Nanobody variants against phosphoribosylglycinamide formyltransferase

Target sequence: MVRYSATECRQRLRELCLAQTGASERLSHGEPAWFVTRQFATLADHHHDDRFAFWAAAPEGAQQRWIAADPERFFRPPYVGGRGWIGVYLDVEQDWDDIAEIVGDAHATVTAGRRRASGSGISG

Starting nanobody (VHH): QLQLVESGGGLVQAGGSLRLSCTASGSTRSMGWFRQGPGKEREFVAYILRRSGRTYYADSVKGRFTISRDNAKNTLYLQMNSLKSEDTAVYYCAAYTPGPDFGLVWGKGTRVTVSS

Modelled complex:
């Protein structure tokens, strides 16, 4: 595990997010955020707070699993945590293979949600 | 379309060992084991990441259980040693599908009963 500077963390996260198929970047509430039509990740740098993190969409079960595995690296973010999003601290040592998996899963979660919503032909 | 088939459950005496297997019908992202004991909610047991091969365990099983994966066989394993009565549960394999149908898929479960 490695701890990068805030500048390096921002650049590395941006590269991971923009490597996802169809991903774009724009500001959301003053922070970089990444979209594939819908938002799948956002930086959550509370610039005058003690914590530097990002939030990402997450598939069923992932929030609970990551937090149970290591609550010092992973948390339930405010606002979107009830929807199963995962928070990831960047002001601690991190395994960037774990972060790459989280970003890939976030993109996949949002992409699959679009397909399911548009293709719901099931009665009942 | 991804299917997960668990095997290896059964009755075992406390202190014994048991090995669970889960064969996937196709490619998966990361995989893991969950369990549901009598009167309890389903809980995380162990997980293995697809990329790094890094493993994670619930505190209750650390040092006793080992998760592993054979990518060539699309098979996930759980080696369970030093079994206790509190390990009695239905054990579920779980995996995320790759591609546009991304989602969590569960196996049917395999029952493990630990007797005294």

The site is mostly helical. On the target it takes in loop residues P59 to G61, a helix bearing R65, W66 and A69, and a helical stretch running from acidic D98, E101 and D105 to basic R115 and R116. All structures and binding outcomes here are computed, and none is measured.

Numbering is sequential along each chain and follows no antibody scheme. Residues belong to the binder unless marked as the target's. Each mutant is compared with its parent, the best design so far.

1. F102H and L104N. F102 lies against target P59, D105, A108 and T109, with a backbone hydrogen bond to target R116, while L104 touches target E60. Bearing both substitutions, the binder is predicted to bind far less strongly, and the parent stays. The mutant cannot be placed reliably. Making two hydrophobic side chains polar probably costs packing, though their shares cannot be separated.

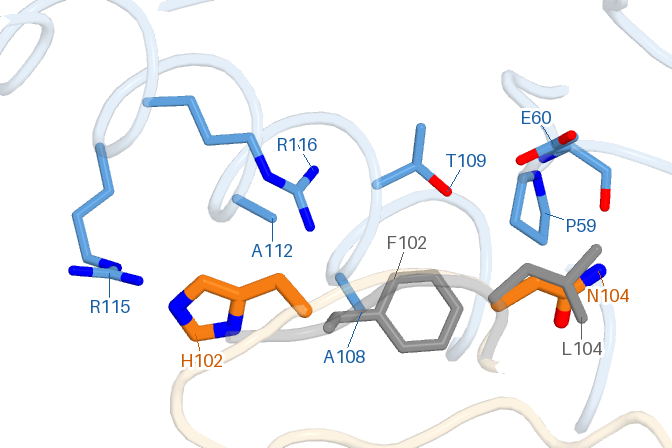
F102H and L104N laid onto the parent's pose, with old side chains gray, new ones orange, and target residues including P59, E60, A108 and T109 blue. In every panel, a dashed line is a polar contact in that particular model; the discussion ignores those that don't recur across predictions.

2. F102P. This replaces the ring lying between target P59 and A108 and leaves L104 alone. Set against the parent, the mutant is modelled as far weaker and is dropped. No dependable binding mode emerges. Proline probably cannot cover the same surface and may also distort the loop.

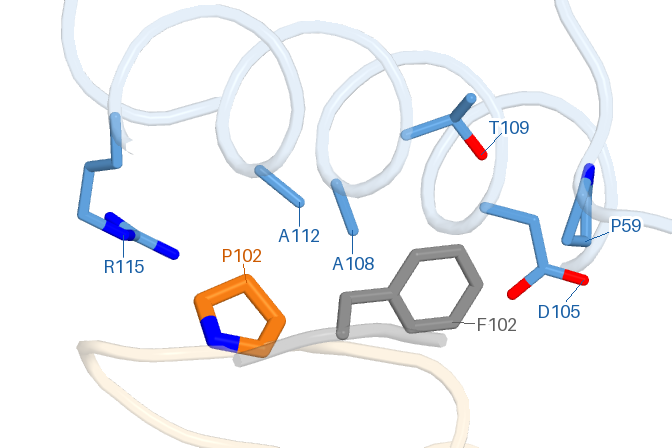
F102P beside target P59, D105, A108 and T109.

3. R54S and P98A. R54 forms a salt bridge with target D95, and P98 has no steady contact. Under these mutations, predicted affinity hardly moves, so the parent stays. S54 only grazes target D95, and Y96 gains a hydrogen bond to target R65. The bridge appears dispensable, unless the other changes offset its loss.

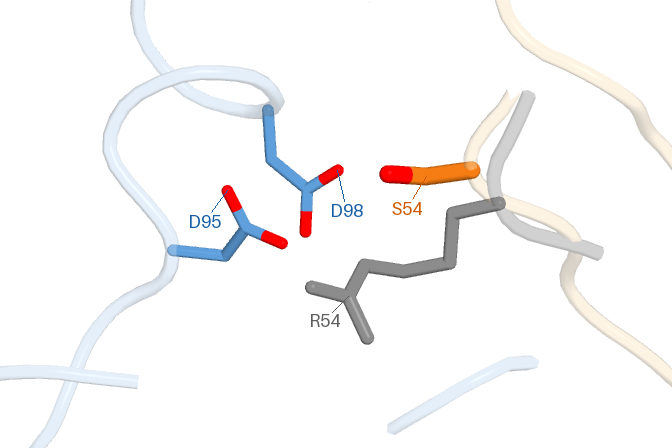
R54S near target D95 and D98.

4. Y47R. Y47 rests against target R65 and hydrogen-bonds to it. After Y47R, the binder is expected to show a large loss in affinity, and the mutation is not kept. The new contacts are uncertain, but trading an aromatic ring for a positive charge beside target R65 plausibly replaces packing with repulsion.

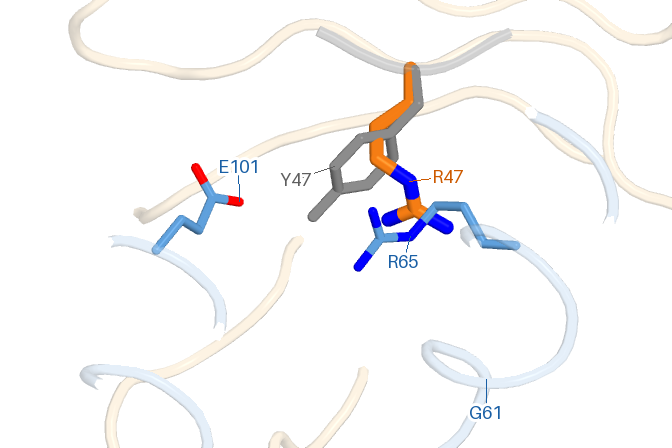
Y47R laid onto the parent's pose, with target G61, R65 and E101.

5. R29Y and Y96N. R29 pairs with target D105, while Y96 touches target P59 and hydrogen-bonds to the backbone of target E60. The pair is predicted to leave the binder far less able to bind, and the parent stands. There is no trustworthy model of the complex. The loss of either the charge or the ring at 96 could be responsible.

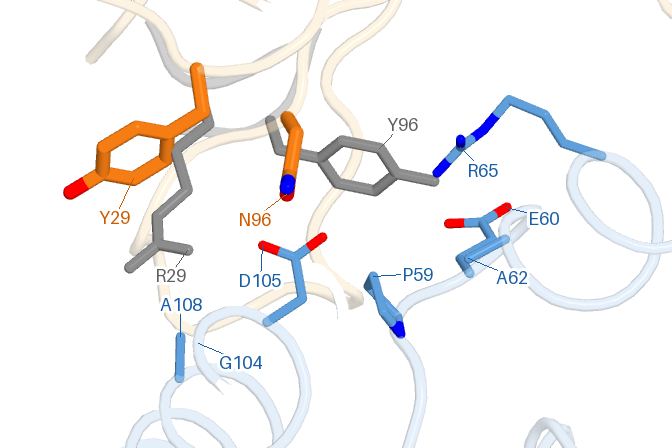
R29Y and Y96N laid onto the parent's pose, with target P59, E60, R65 and D105.

6. R50A. R50 makes only glancing contact with target E101. The computed verdict is a probable improvement, and this mutant becomes the parent. The backbones of A50 and R51 now hydrogen-bond to target E101, while S30 loses its bond to that residue. Removing a long, little-used side chain may let the loop settle against the carboxylate.

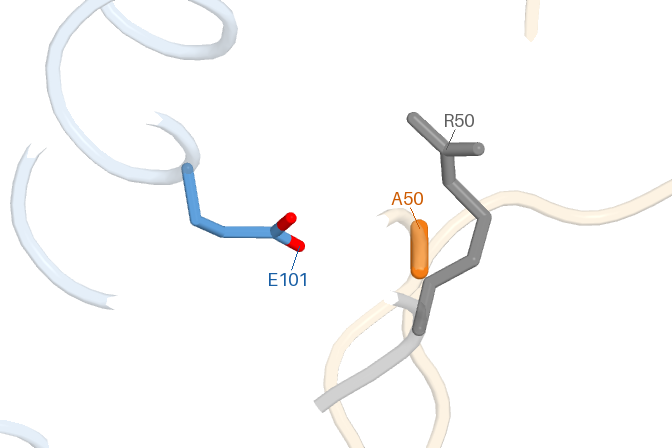
R50A beside target E101.

7. L49R and Y56I. L49 sits against target W66, D98 and E101. Y56 touches target W66 and hydrogen-bonds to target D98. Bearing these substitutions, the binder is predicted to bind more strongly, and both are carried forward. R49 forms salt bridges with target D98 and E101, and I56 meets target W66 and A69. F34 now reaches target G61 and F44 target Q64. Y47 gains a hydrogen bond to target E101, as A50 and R51 lose theirs. The pair seems to match charge to the acidic patch and hydrocarbon to the nonpolar one, though neither mutation can be credited alone.

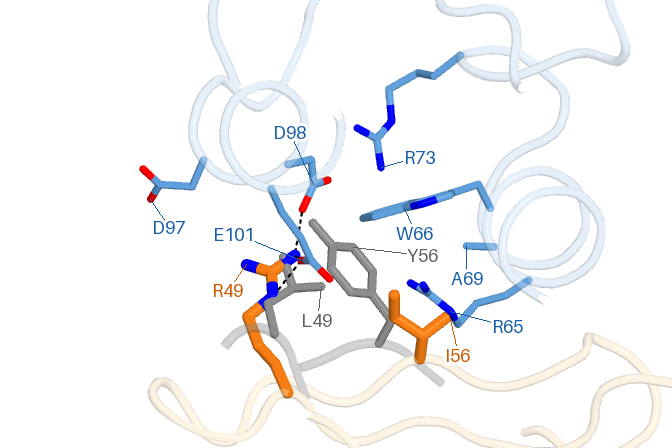
L49R and Y56I among target W66, A69, D98 and E101.

8. Y96N. Y96 still leans on target P59 and bonds to the backbone of target E60. So, mutant versus parent: the mutant is predicted to be far weaker, and is discarded. Its placement is unresolved. Asparagine can hydrogen-bond but is probably too short to reach that backbone, and it offers no ring to the proline. This mutation could by itself account for the result of mutant 5.

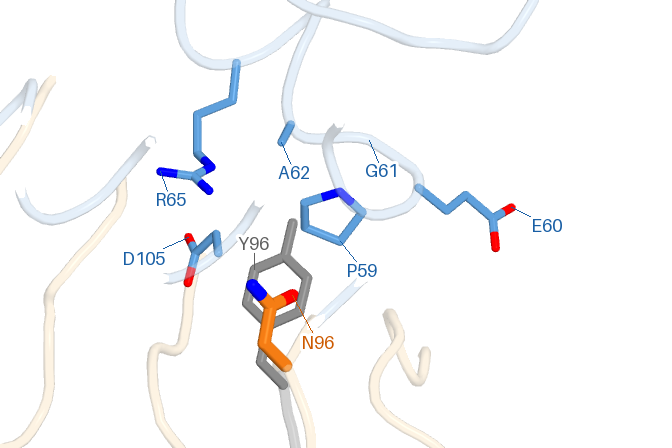
Y96N near target P59, E60 and R65.

9. Y47A. Y47 now both lies along target R65 and hydrogen-bonds to target E101. Under Y47A, modelled affinity moves sharply downward, and the parent stays. A47 still touches target R65, but the hydrogen bond is gone. F44 loses its packing with target Q64 and R49 with target E101, although I56 picks up target A68. The tyrosine appears to support its neighbours as well as making its own contacts.

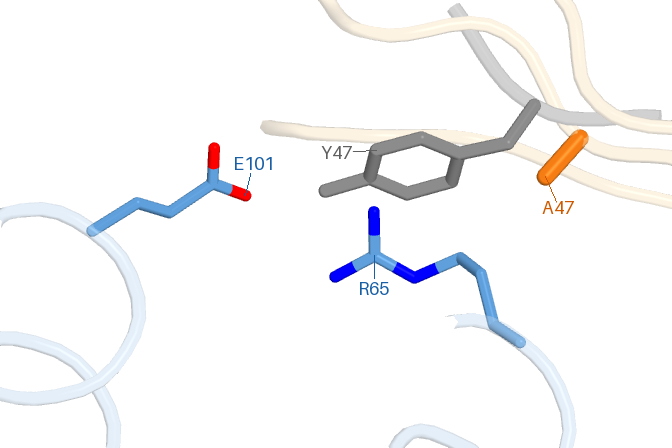
Y47A with target R65 and E101.

10. R54N and G103Q. R54 forms salt bridges with target D95 and D98 but sits near the like charge of target R73. G103 has no lasting contact. After both mutations, the binder shows a large computed loss relative to the parent, and neither is kept. No reliable contacts are available to explain it. Since mutant 3 tolerates serine at 54, the loop may need glycine at 103, but that is not tested alone.

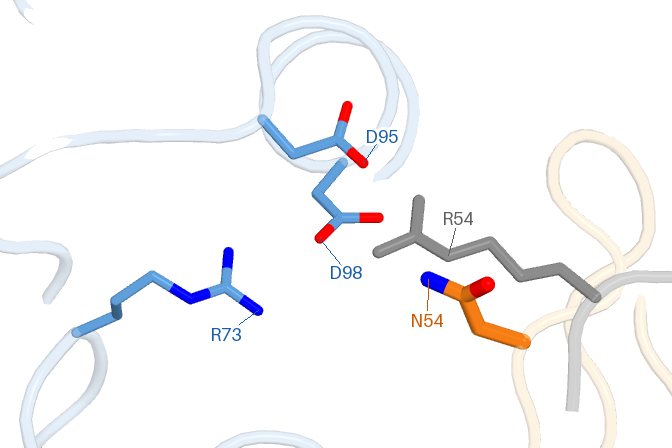
R54N near target R73, D95 and D98.

11. Y47F and R49G. Y47 contacts target R65 and E101, and R49 pairs with target D98 and E101. This mutant is expected to be far less able to bind, so the parent holds. F47 stays against target R65 without the hydrogen bond, and G49 scarcely reaches target E101. F34 lets go of target G61 and W106 of target E60, while R54 gains packing with target D98 and Y96 a bond to target R65. Stripping polar partners from the acidic patch is the likely cost, with the hydroxyl's share unknown.

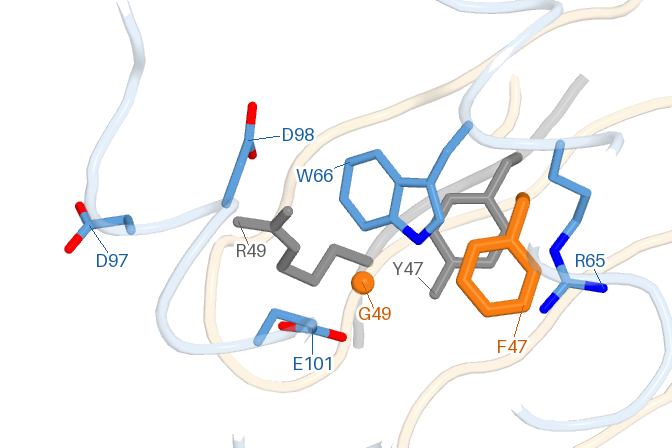
Y47F and R49G among target R65, W66, D98 and E101.

12. R54S and T55P. R54 still pairs with target D95 and D98 close to target R73, and T55 has no regular contact. The prediction is a probable improvement, and the mutant becomes the parent. Neither new residue touches the target steadily. A50 now rests against target E101 and regains its backbone bond there, while R49 leaves that glutamate and comes near target R73. These contacts do not clearly explain the gain. R54S is also part of the neutral mutant 3, so stiffening by proline or the changed surroundings may matter.

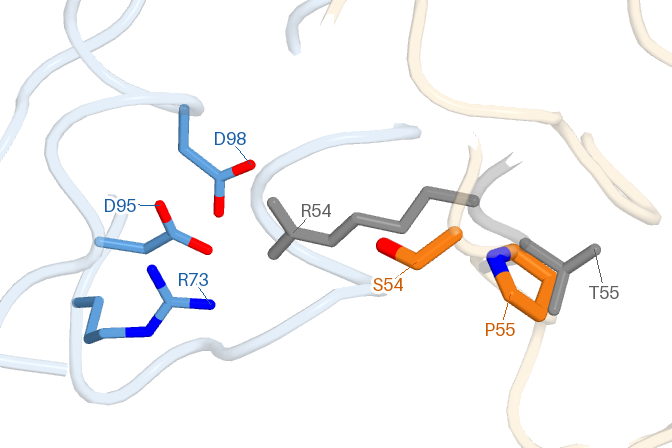
R54S and T55P near target R73, D95 and D98.

13. I56S and F102Y. I56 covers target W66 and A69, and F102 covers target P59, D105, A108 and T109. Bearing both substitutions, the binder is modelled as binding far less strongly, and the parent stays. No convincing complex results. Each mutation brings a hydroxyl to a largely nonpolar contact, and serine also removes bulk, so either could be at fault.

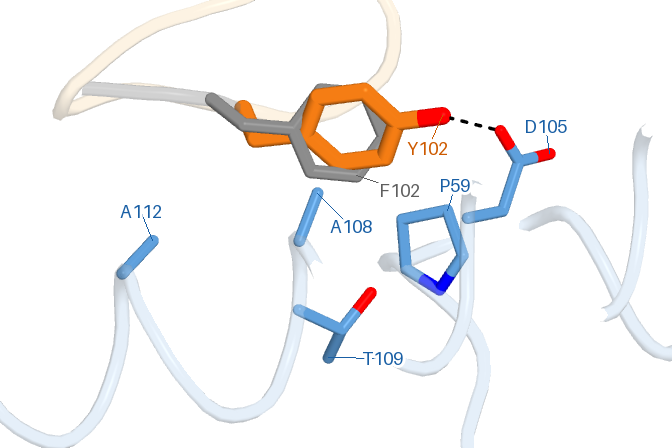
F102Y beside target P59, D105, A108 and T109.

14. R49M. R49 lies against target D98 in a salt bridge, with target R73 nearby. Compared with the parent, the mutant is predicted to be weaker and is set aside. M49 touches target D98 and E101, but A50 loses its packing with target E101 and Y96 its bond to target R65. Methionine keeps much of the length without the charge, suggesting that the bridge outweighs any repulsion from target R73.

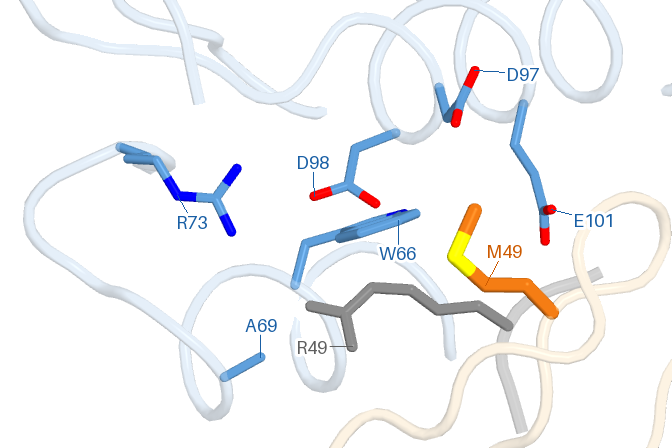
R49M among target W66, R73, D98 and E101.

15. Y47T and D101W. Y47 spans target R65 and E101, and binder D101 forms a salt bridge with target R115. Under this pair, computed affinity falls steeply, and the parent is retained. T47 still touches target R65, and W101 lies against target R115 and R116. S30 gains a hydrogen bond to target R65, but Y96 loses its own, and the F44 backbone loses its bond to target Q64. The new packing apparently cannot replace the tyrosine and the salt bridge together.

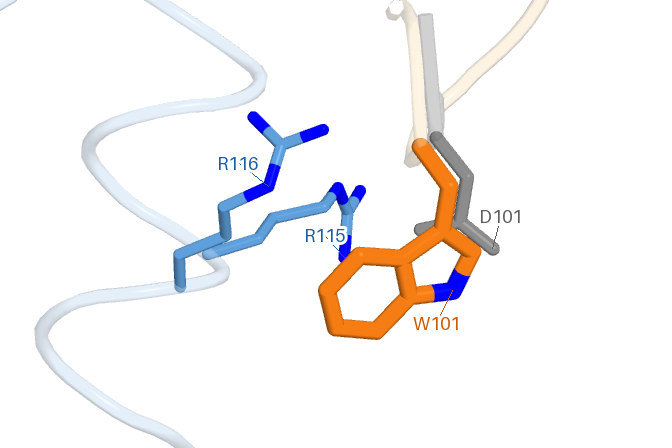
D101W beside target R115 and R116.

16. R51S and F102E. R51 touches target A100 and E101, with a backbone bond to the latter. F102 occupies its patch beside target D105. After these mutations, a large loss in affinity is predicted, and both are dropped. The binding geometry is uncertain. Glutamate on a mostly nonpolar surface next to an aspartate is a plausible cause, though R51S may contribute.

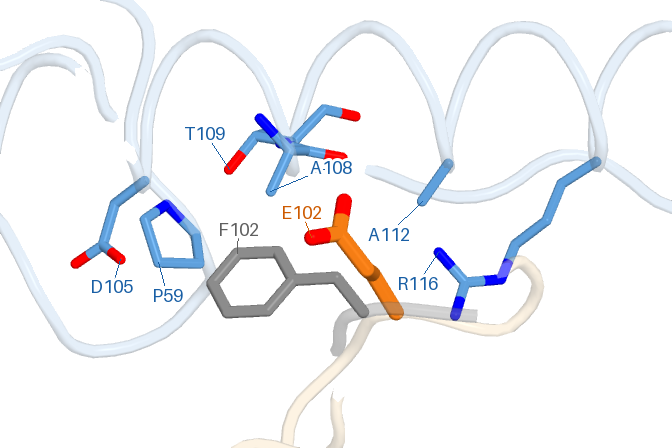
F102E laid onto the parent's pose, with target P59, D105, A108 and T109.

17. Y47W and R49Y. Y47 contacts target R65 and E101, and R49 pairs with target D98. The mutations are predicted to leave the binder much less able to bind, so the parent stays. W47 touches target R65 but makes no bond to target E101. Y49 hydrogen-bonds to the backbone of target R65 and W66 and lies against target W66 and E101. R51 and S52 gain contacts with target D97 and D98 respectively, while F44 loses target Q64 and A68. The larger rings may displace F44, on top of the lost salt bridge.

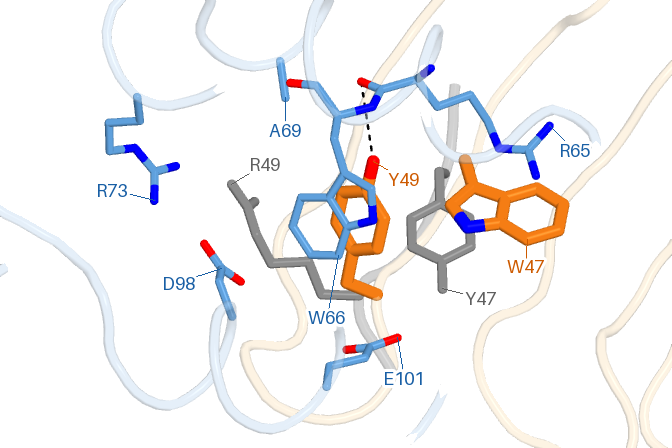
Y47W and R49Y among target R65, W66, D98 and E101.

18. R29K. R29 forms a salt bridge with target D105. The computed verdict is a probable impairment, and arginine stays. K29 makes the same bridge, so the contacts do not explain the difference. Arginine's broader charged group may simply fit the carboxylate better.

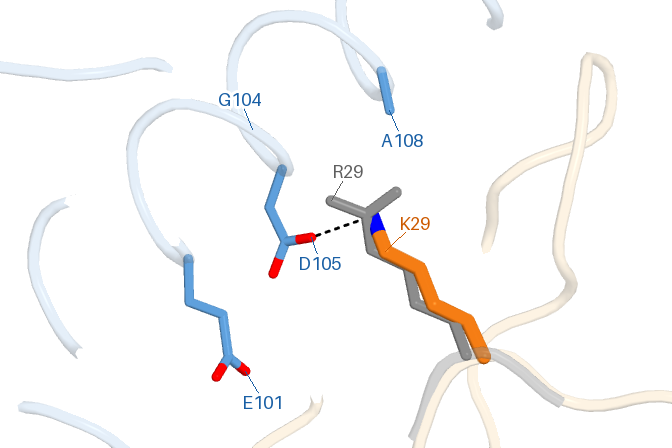
R29K near target E101, G104, D105 and A108.

The best design overall is mutant 12, which carries L49R, R50A, R54S, T55P and Y56I. It is predicted to bind far better than the start, with a confidently modelled interface.

Final sequence: QLQLVESGGGLVQAGGSLRLSCTASGSTRSMGWFRQGPGKEREFVAYIRARSGSPIYADSVKGRFTISRDNAKNTLYLQMNSLKSEDTAVYYCAAYTPGPDFGLVWGKGTRVTVSS

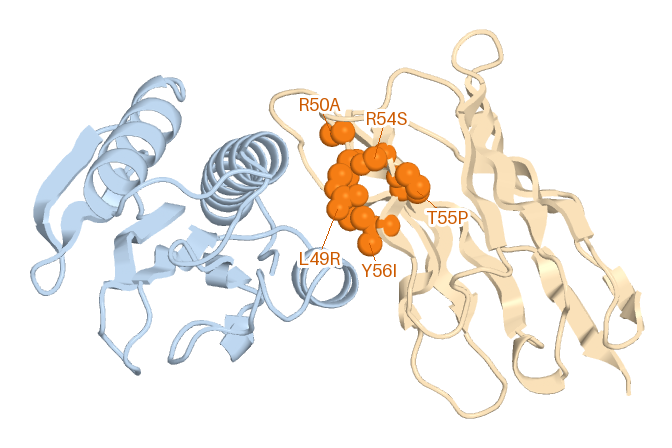
The whole final complex, with the target pale blue, the binder pale orange and side chains that differ from the start as orange spheres.

The predictions favor three aromatic anchors, each supported by a single mutation: Y47 against target R65 and E101, Y96 against target P59 and E60, and F102 on the patch around target A108 and T109. They also favor arginine facing the acidic helix, at 29 for target D105 and at 49 for target D98, and alanine at 50, where the backbone meets target E101. With evidence only from paired mutations, they lean toward nonpolar I56 over target W66 and A69, acidic D101 opposite target R115, S54 with P55, and keeping G103 and L104.

They disfavor shrinking or charging the anchors and removing the charge at 49. Even close substitutes deserve caution: lysine at 29 lowers predicted affinity, as does every pair that swaps an anchor for another aromatic residue.